Target, a bacterial DUF4911 domain-containing protein: MIFKLIDDNKKVKMVKKYYKLKRKDISIIQFIIEGYEGMATVTTTDPRAAIIQVSIIPDFLSEIKNVINDLKNKYQMEEINYPEKQQQV

Starting binder, a 125-residue nanobody: QVQLVESGGGSVQAGGSLRLSCAASGNISSIQTMGWFRQGPGKEREGVASITTRFDITYYTDSVKGRFTISQDNAKNTIYLQMNSLKPEDTAMYFCAGALRMPFPGRGPSRFDYWGRGTQVTVSS

Modelled complex:
Amino acid sequence: MIFKLIDDNKKVKMVKKYYKLKRKDISIIQFIIEGYEGMATVTTTDPRAAIIQVSIIPDFLSEIKNVINDLKNKYQMEEINYPEKQQQV
Amino acid sequence: QVQLVESGGGSVQAGGSLRLSCAASGNISSIQTMGWFRQGPGKEREGVASITTRFDITYYTDSVKGRFTISQDNAKNTIYLQMNSLKPEDTAMYFCAGALRMPFPGRGPSRFDYWGRGTQVTVSS
Repeated sequence: MIFKLIDDNKKVKMVKKYYKLKRKDISIIQFIIEGYEGMATVTTTDPRAAIIQVSIIPDFLSEIKNVINDLKNKYQMEEINYPEKQQQV
Repeated sequence: QVQLVESGGGSVQAGGSLRLSCAASGNISSIQTMGWFRQGPGKEREGVASITTRFDITYYTDSVKGRFTISQDNAKNTIYLQMNSLKPEDTAMYFCAGALRMPFPGRGPSRFDYWGRGTQVTVSS
């Protein structure tokens, strides 16, 4: 059975959010967020600046936002805009 | 083997408060999430609140947000549910649950691995 590529590519579109952290907190924040298996993943986009990307399955966006809001009470986390500028160079 | 034992249920008039406790014992080091579910007469078991044991991250379903507070005392391996401003709709058997992963209770009970026997909460009008 061949999967319709165009239609199915639009069905699973991850929500990407970017955060600046303290460098020492990258490991624990990644560990916490990725503990929510099948809902979100974390990639370190810039290890020197301590910028991470959180890729969230849209169905779990509200729950993962709740997790991140709770983490902001415990860690310095600042949502930032588009590291996509770095992809153009 | 894991045992979860609830206590603190009872009867209260609407507007009142109750505090539930759940003591965990046995091989509990693998439990990452503890939570509360409830089941009213003729209804399916529904999630109420959860807390991650290592990180203290809490989650509440919309129907209890602002009225119920989940907390933990890790030295006693116990979680609590402080229930304020109780309504007749809160009448249910309340179950403590534990999970090896970090599920959300709003997605139903199937991802929780361990269960207590429940404690009855009855709210009269």

The site consisted of target helix residues F31, I32, G35, E63, N66, V67, D70 and K74, together with loop residues Y36, E37, M39, D59 and F60. The nanobody, numbered sequentially along its chain, met it with CDR2 (around positions 52–59) and CDR3 (around 101–107). Nothing was tested at the bench: all structures and effects on binding are a model's predictions. Each variant was compared with its parent, the best design up to that point.

With R101→N/M102→R in CDR3, predicted affinity fell steeply. In the parent, R101 formed a salt bridge with target E37, and M102 lay against target G35 and Y36. The variant had no reliable pose. Removing a charge pair and putting a charge on a nonpolar patch could each be costly, and their effects could not be separated.

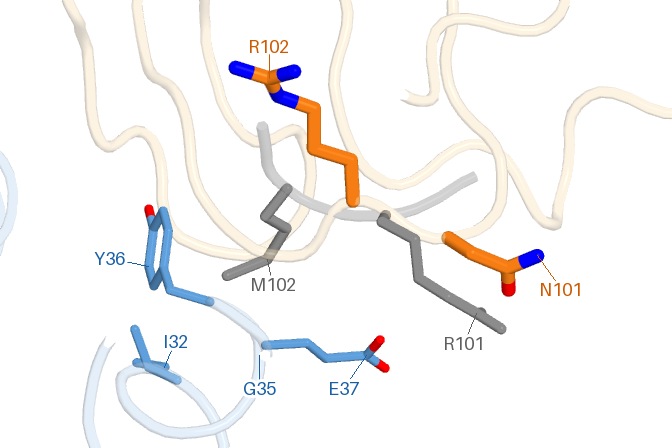
R101→N/M102→R laid onto the parent's pose near target I32, G35, Y36 and E37, with old side chains gray, new ones orange and target residues blue. Here and below, any dashes link polar atoms that lie close in one sampled model; the text follows the consensus of the predictions, so the two can differ.

The CDR2 swap Y59→F reduced predicted binding. The tyrosine had rested on target E63 and N66. Phenylalanine kept N66 but traded E63 for target Y36 and V67, while binder T52 also came against Y36. Without its hydroxyl, the ring apparently favored greasier neighbors, and the new contacts did not make up for the change.

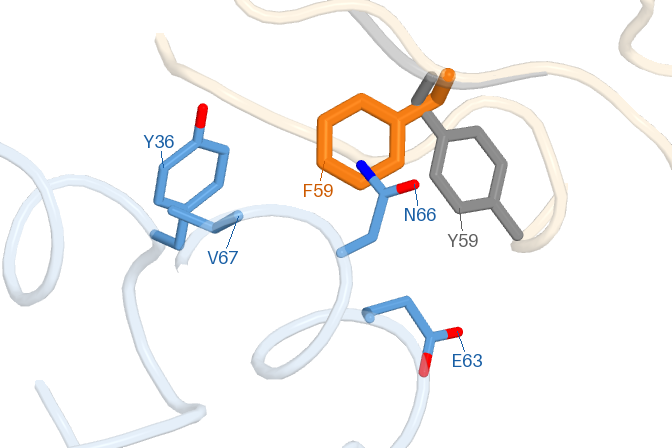
Y59→F with target Y36, E63, N66 and V67.

For I57→L/R101→L, the predicted effect was negative. In CDR2, I57 had touched target V67, D70 and L71, whereas leucine left V67 and reached K74. L101 only grazed target E37, although binder R111 took over the salt bridge and binder F104 gained contact with target F60. Since the charge pair was replaced, the shift at 57 may have mattered, but neither swap was tested alone.

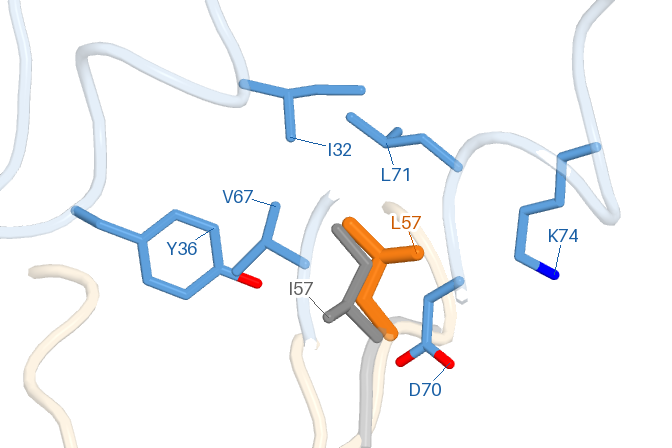
I57→L with target I32, Y36, V67, D70, L71 and K74.

M102→I on its own caused a large drop in predicted affinity. Methionine's fit against target G35 and Y36 gave way to a complex that could not be modelled with confidence. A glycine in a helix leaves a shallow surface along which a slender, flexible chain can lie. Isoleucine is also hydrophobic, but branches next to the backbone and probably could not follow that shape.

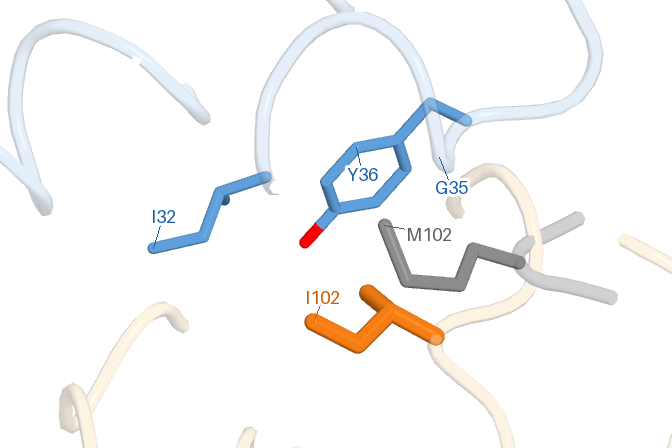
M102→I with target I32, G35 and Y36.

Predicted binding was sharply reduced by D56→P in CDR2. The aspartate had only brushed target D70 and K74, yet the variant had no dependable pose. Such light contacts do not explain the loss. Proline restricts the backbone and removes its amide hydrogen, so it may have distorted the loop between F55 and I57.

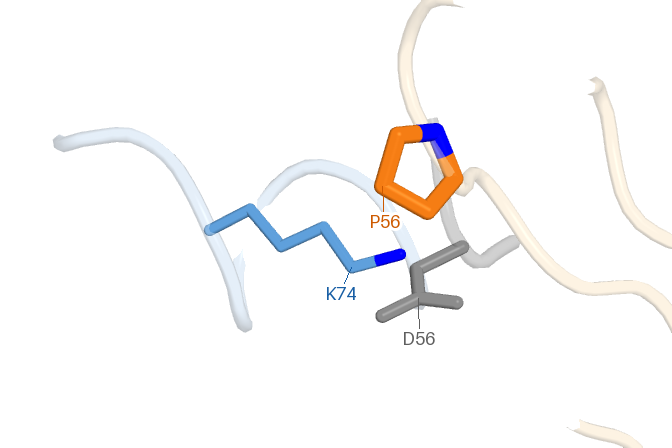
D56→P with target K74.

Next door, F55→L had a strongly negative predicted effect. The phenylalanine had covered target I28, F31 and I32, a hydrophobic patch on one helix, and with leucine the binder's placement became uncertain. A smaller aliphatic side chain presumably could not stand in for the broad, flat ring.

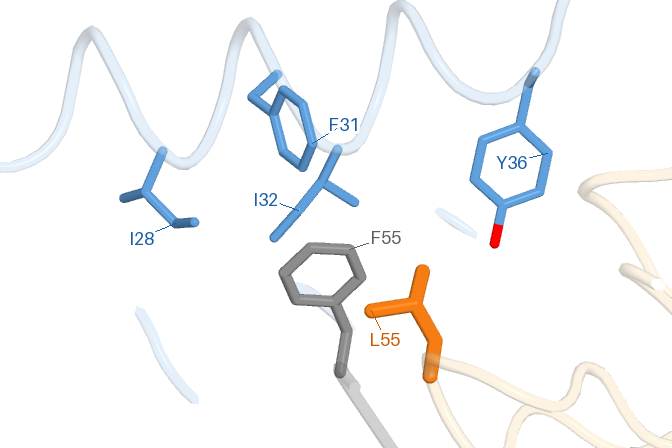
F55→L with target I28, F31, I32 and Y36.

When CDR3 carried F104→L, predicted affinity dropped a long way. F104 had sat among target Y36, M39, E63 and V67, linking a loop and a helix of the site. No convincing pose emerged with leucine, which was probably too small to span those residues.

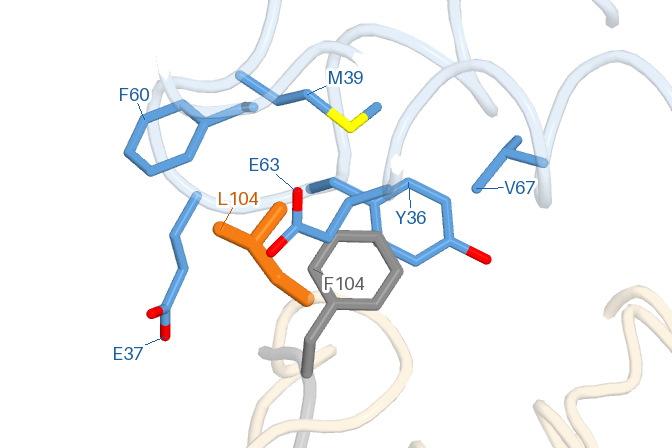
F104→L with target Y36, E37, M39, F60, E63 and V67.

F55→Y left predicted binding greatly reduced. The ring that had covered target I28, F31 and I32 was retained, but the model could not settle on a pose. Aromatic character alone was therefore insufficient. The added hydroxyl may have lacked room or a hydrogen-bond partner.

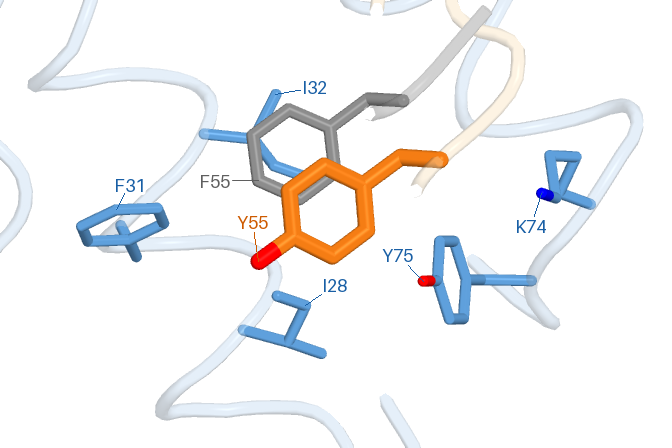
F55→Y with target I28, F31, I32, K74 and Y75.

With T58→P/G106→S, predicted affinity rose, and this variant became the parent. The backbone of T58 had hydrogen-bonded to target N66 and D70, and proline now leaned on D70. In CDR3, G106 had made no lasting contact, whereas serine donated a hydrogen bond to target E63. Either a stiffer CDR2 or the new polar contact could account for the gain, as could both.

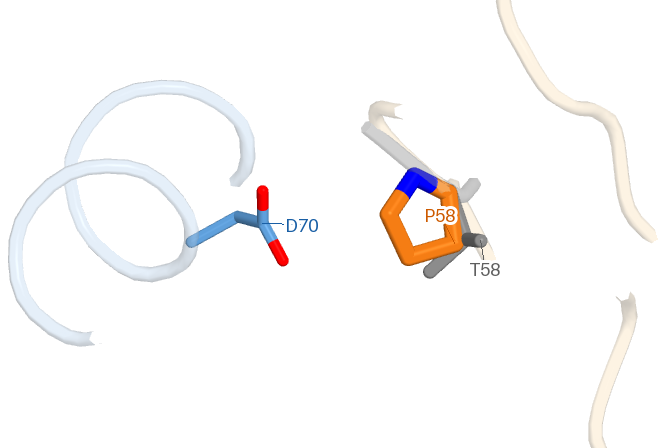
T58→P with target D70.

The predicted effect of P103→G was positive, and the swap was carried forward. The proline had no consistent target contact, glycine just skimmed target Y36, and binder R107 lost some packing against target D59. These contacts do not explain the gain. A freer backbone may have helped the neighboring M102 and F104 settle into place.

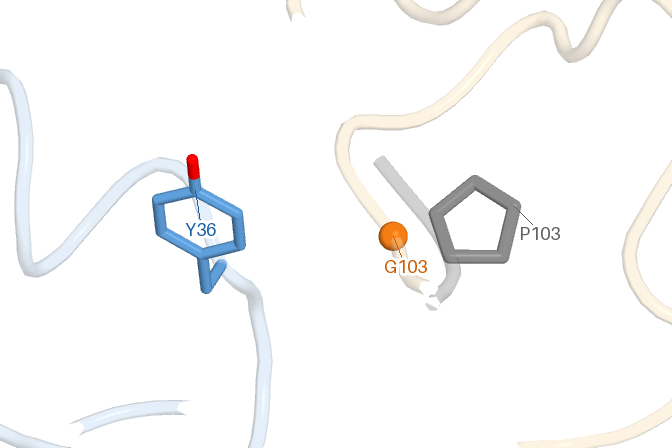
P103→G with target Y36.

Y59→Q lowered predicted affinity. Where tyrosine had pressed against target E63 and N66, glutamine made only glancing contact with these and V67. The parent's backbone hydrogen bond from binder P58 to target N66 also disappeared. Taken with the phenylalanine result, this suggested that the position needed both a ring and a polar tip.

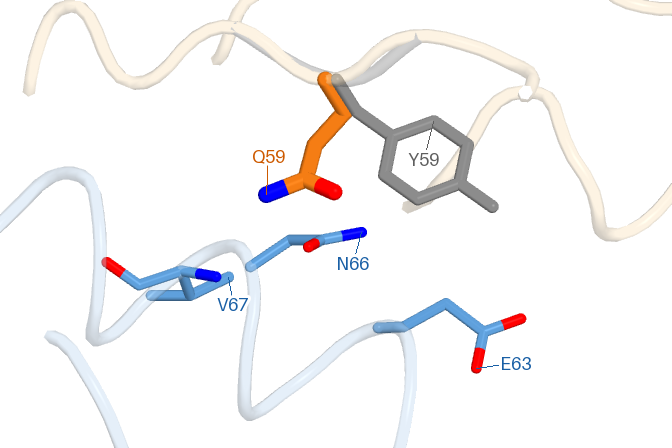
Y59→Q with target E63, N66 and V67.

Predicted binding was reduced with I57→L/M102→F. Leucine exchanged isoleucine's contacts with target V67 and D70 for L71 and K74, while F102 kept target G35 and Y36 and added I32. Binder T52 switched from packing to hydrogen bonding with target Y36, and binder F55 lost a backbone hydrogen bond to target K74. Leucine had now left V67 in both of its variants, a plausible cost, although a second swap clouded the comparison each time.

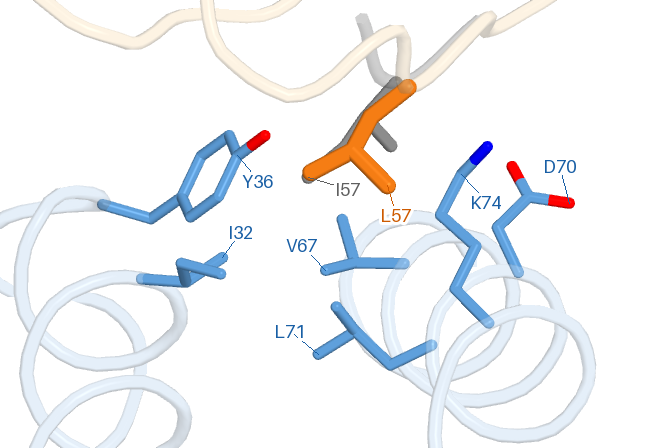
I57→L with target I32, Y36, V67, D70, L71 and K74.

For the single swap I57→Q, the predicted effect was large and negative. Glutamine hydrogen-bonded to target Y36 but gave up the packing on V67 and D70, and binder P58 lost its backbone bond to target N66. One new hydrogen bond seemed a poor exchange for a nonpolar side chain seated on the helix.

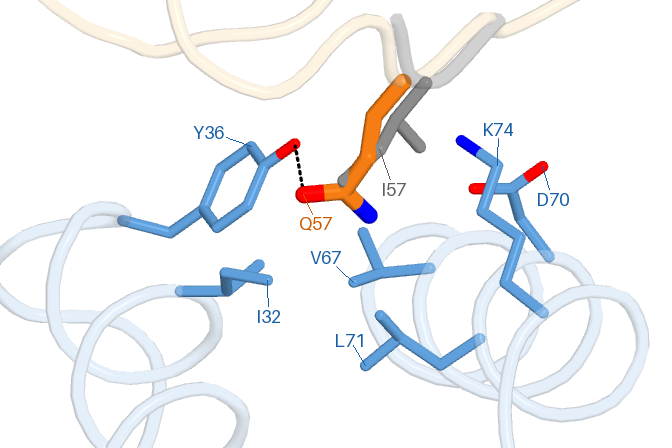
I57→Q with target I32, Y36, V67, D70, L71 and K74.

Predicted affinity plunged with F55→I/F104→K. In the parent, F55 covered target F31 and I32 and bonded through its backbone to K74, while F104 sat among target Y36, M39, E63 and V67. The variant could not be placed reliably. Both rings were gone and a charge had entered largely nonpolar surroundings, so either swap could have been responsible.

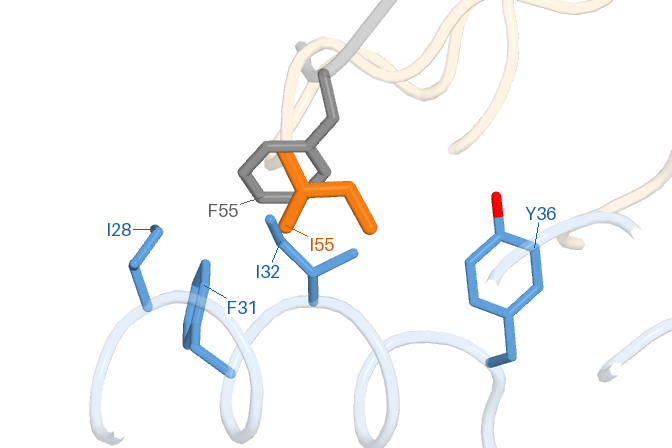
F55→I with target I28, F31, I32 and Y36.

S106→R left predicted binding essentially unchanged, and the parent kept its serine. Arginine replaced the hydrogen bond to target E63 with a salt bridge and packing, and binder T52 gained a hydrogen bond to target Y36. With binder R107 already paired to E63, a second positive charge may have had little to add.

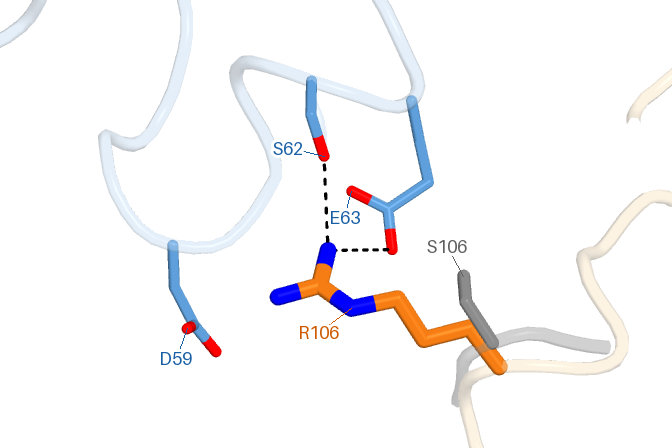
S106→R with target D59, S62 and E63.

P105→V in CDR3 improved predicted binding and was kept. Neither proline nor valine made steady contact with the target, though binder T52 gained a hydrogen bond to target Y36. That bond had also appeared in variants that did not improve, so it was an incomplete explanation. Relaxing the backbone beside F104 may have contributed.

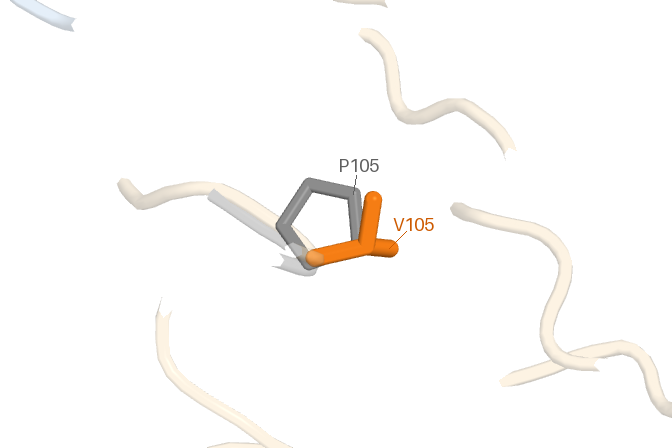
P105→V, with no target residue close enough to be drawn.

This variant was the best design overall. It carried T58→P/P103→G/P105→V/G106→S, had a confidently modelled interface, and was predicted to bind far better than the starting nanobody.

Its sequence was: QVQLVESGGGSVQAGGSLRLSCAASGNISSIQTMGWFRQGPGKEREGVASITTRFDIPYYTDSVKGRFTISQDNAKNTIYLQMNSLKPEDTAMYFCAGALRMGFVSRGPSRFDYWGRGTQVTVSS

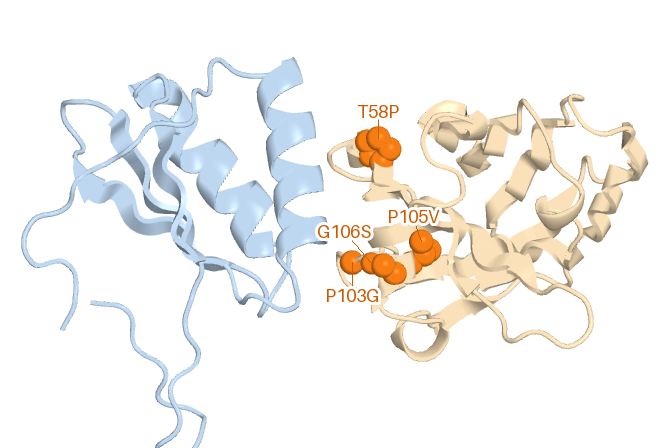
The whole final complex, with the target pale blue, the binder pale orange and side chains that differ from the start shown as orange spheres.

For this target, the predictions favor a closely fitted hydrophobic center. That means phenylalanine at binder 55 against target F31 and I32, phenylalanine at 104 among target Y36, M39, E63 and V67, a slender methionine at 102 over target G35 and Y36, and isoleucine at 57 on target V67 and D70. Tyrosine is preferred at 59, beside target E63 and N66.

Around that center, the favored design answers the target's acidic residues with R101 for E37, R107 for D59 and E63, and serine or, about equally, arginine at 106 for E63. The value of R101 was never isolated, and R107 was never varied. The predicted gains came from changes beside the main contacts: proline at 58 together with serine at 106, and the replacement of the prolines at 103 and 105. The predictions argue against proline at 56, glutamine at 57 or 59, and even conservative-looking swaps such as leucine at 55 or 104, tyrosine at 55, phenylalanine at 59 and isoleucine at 102.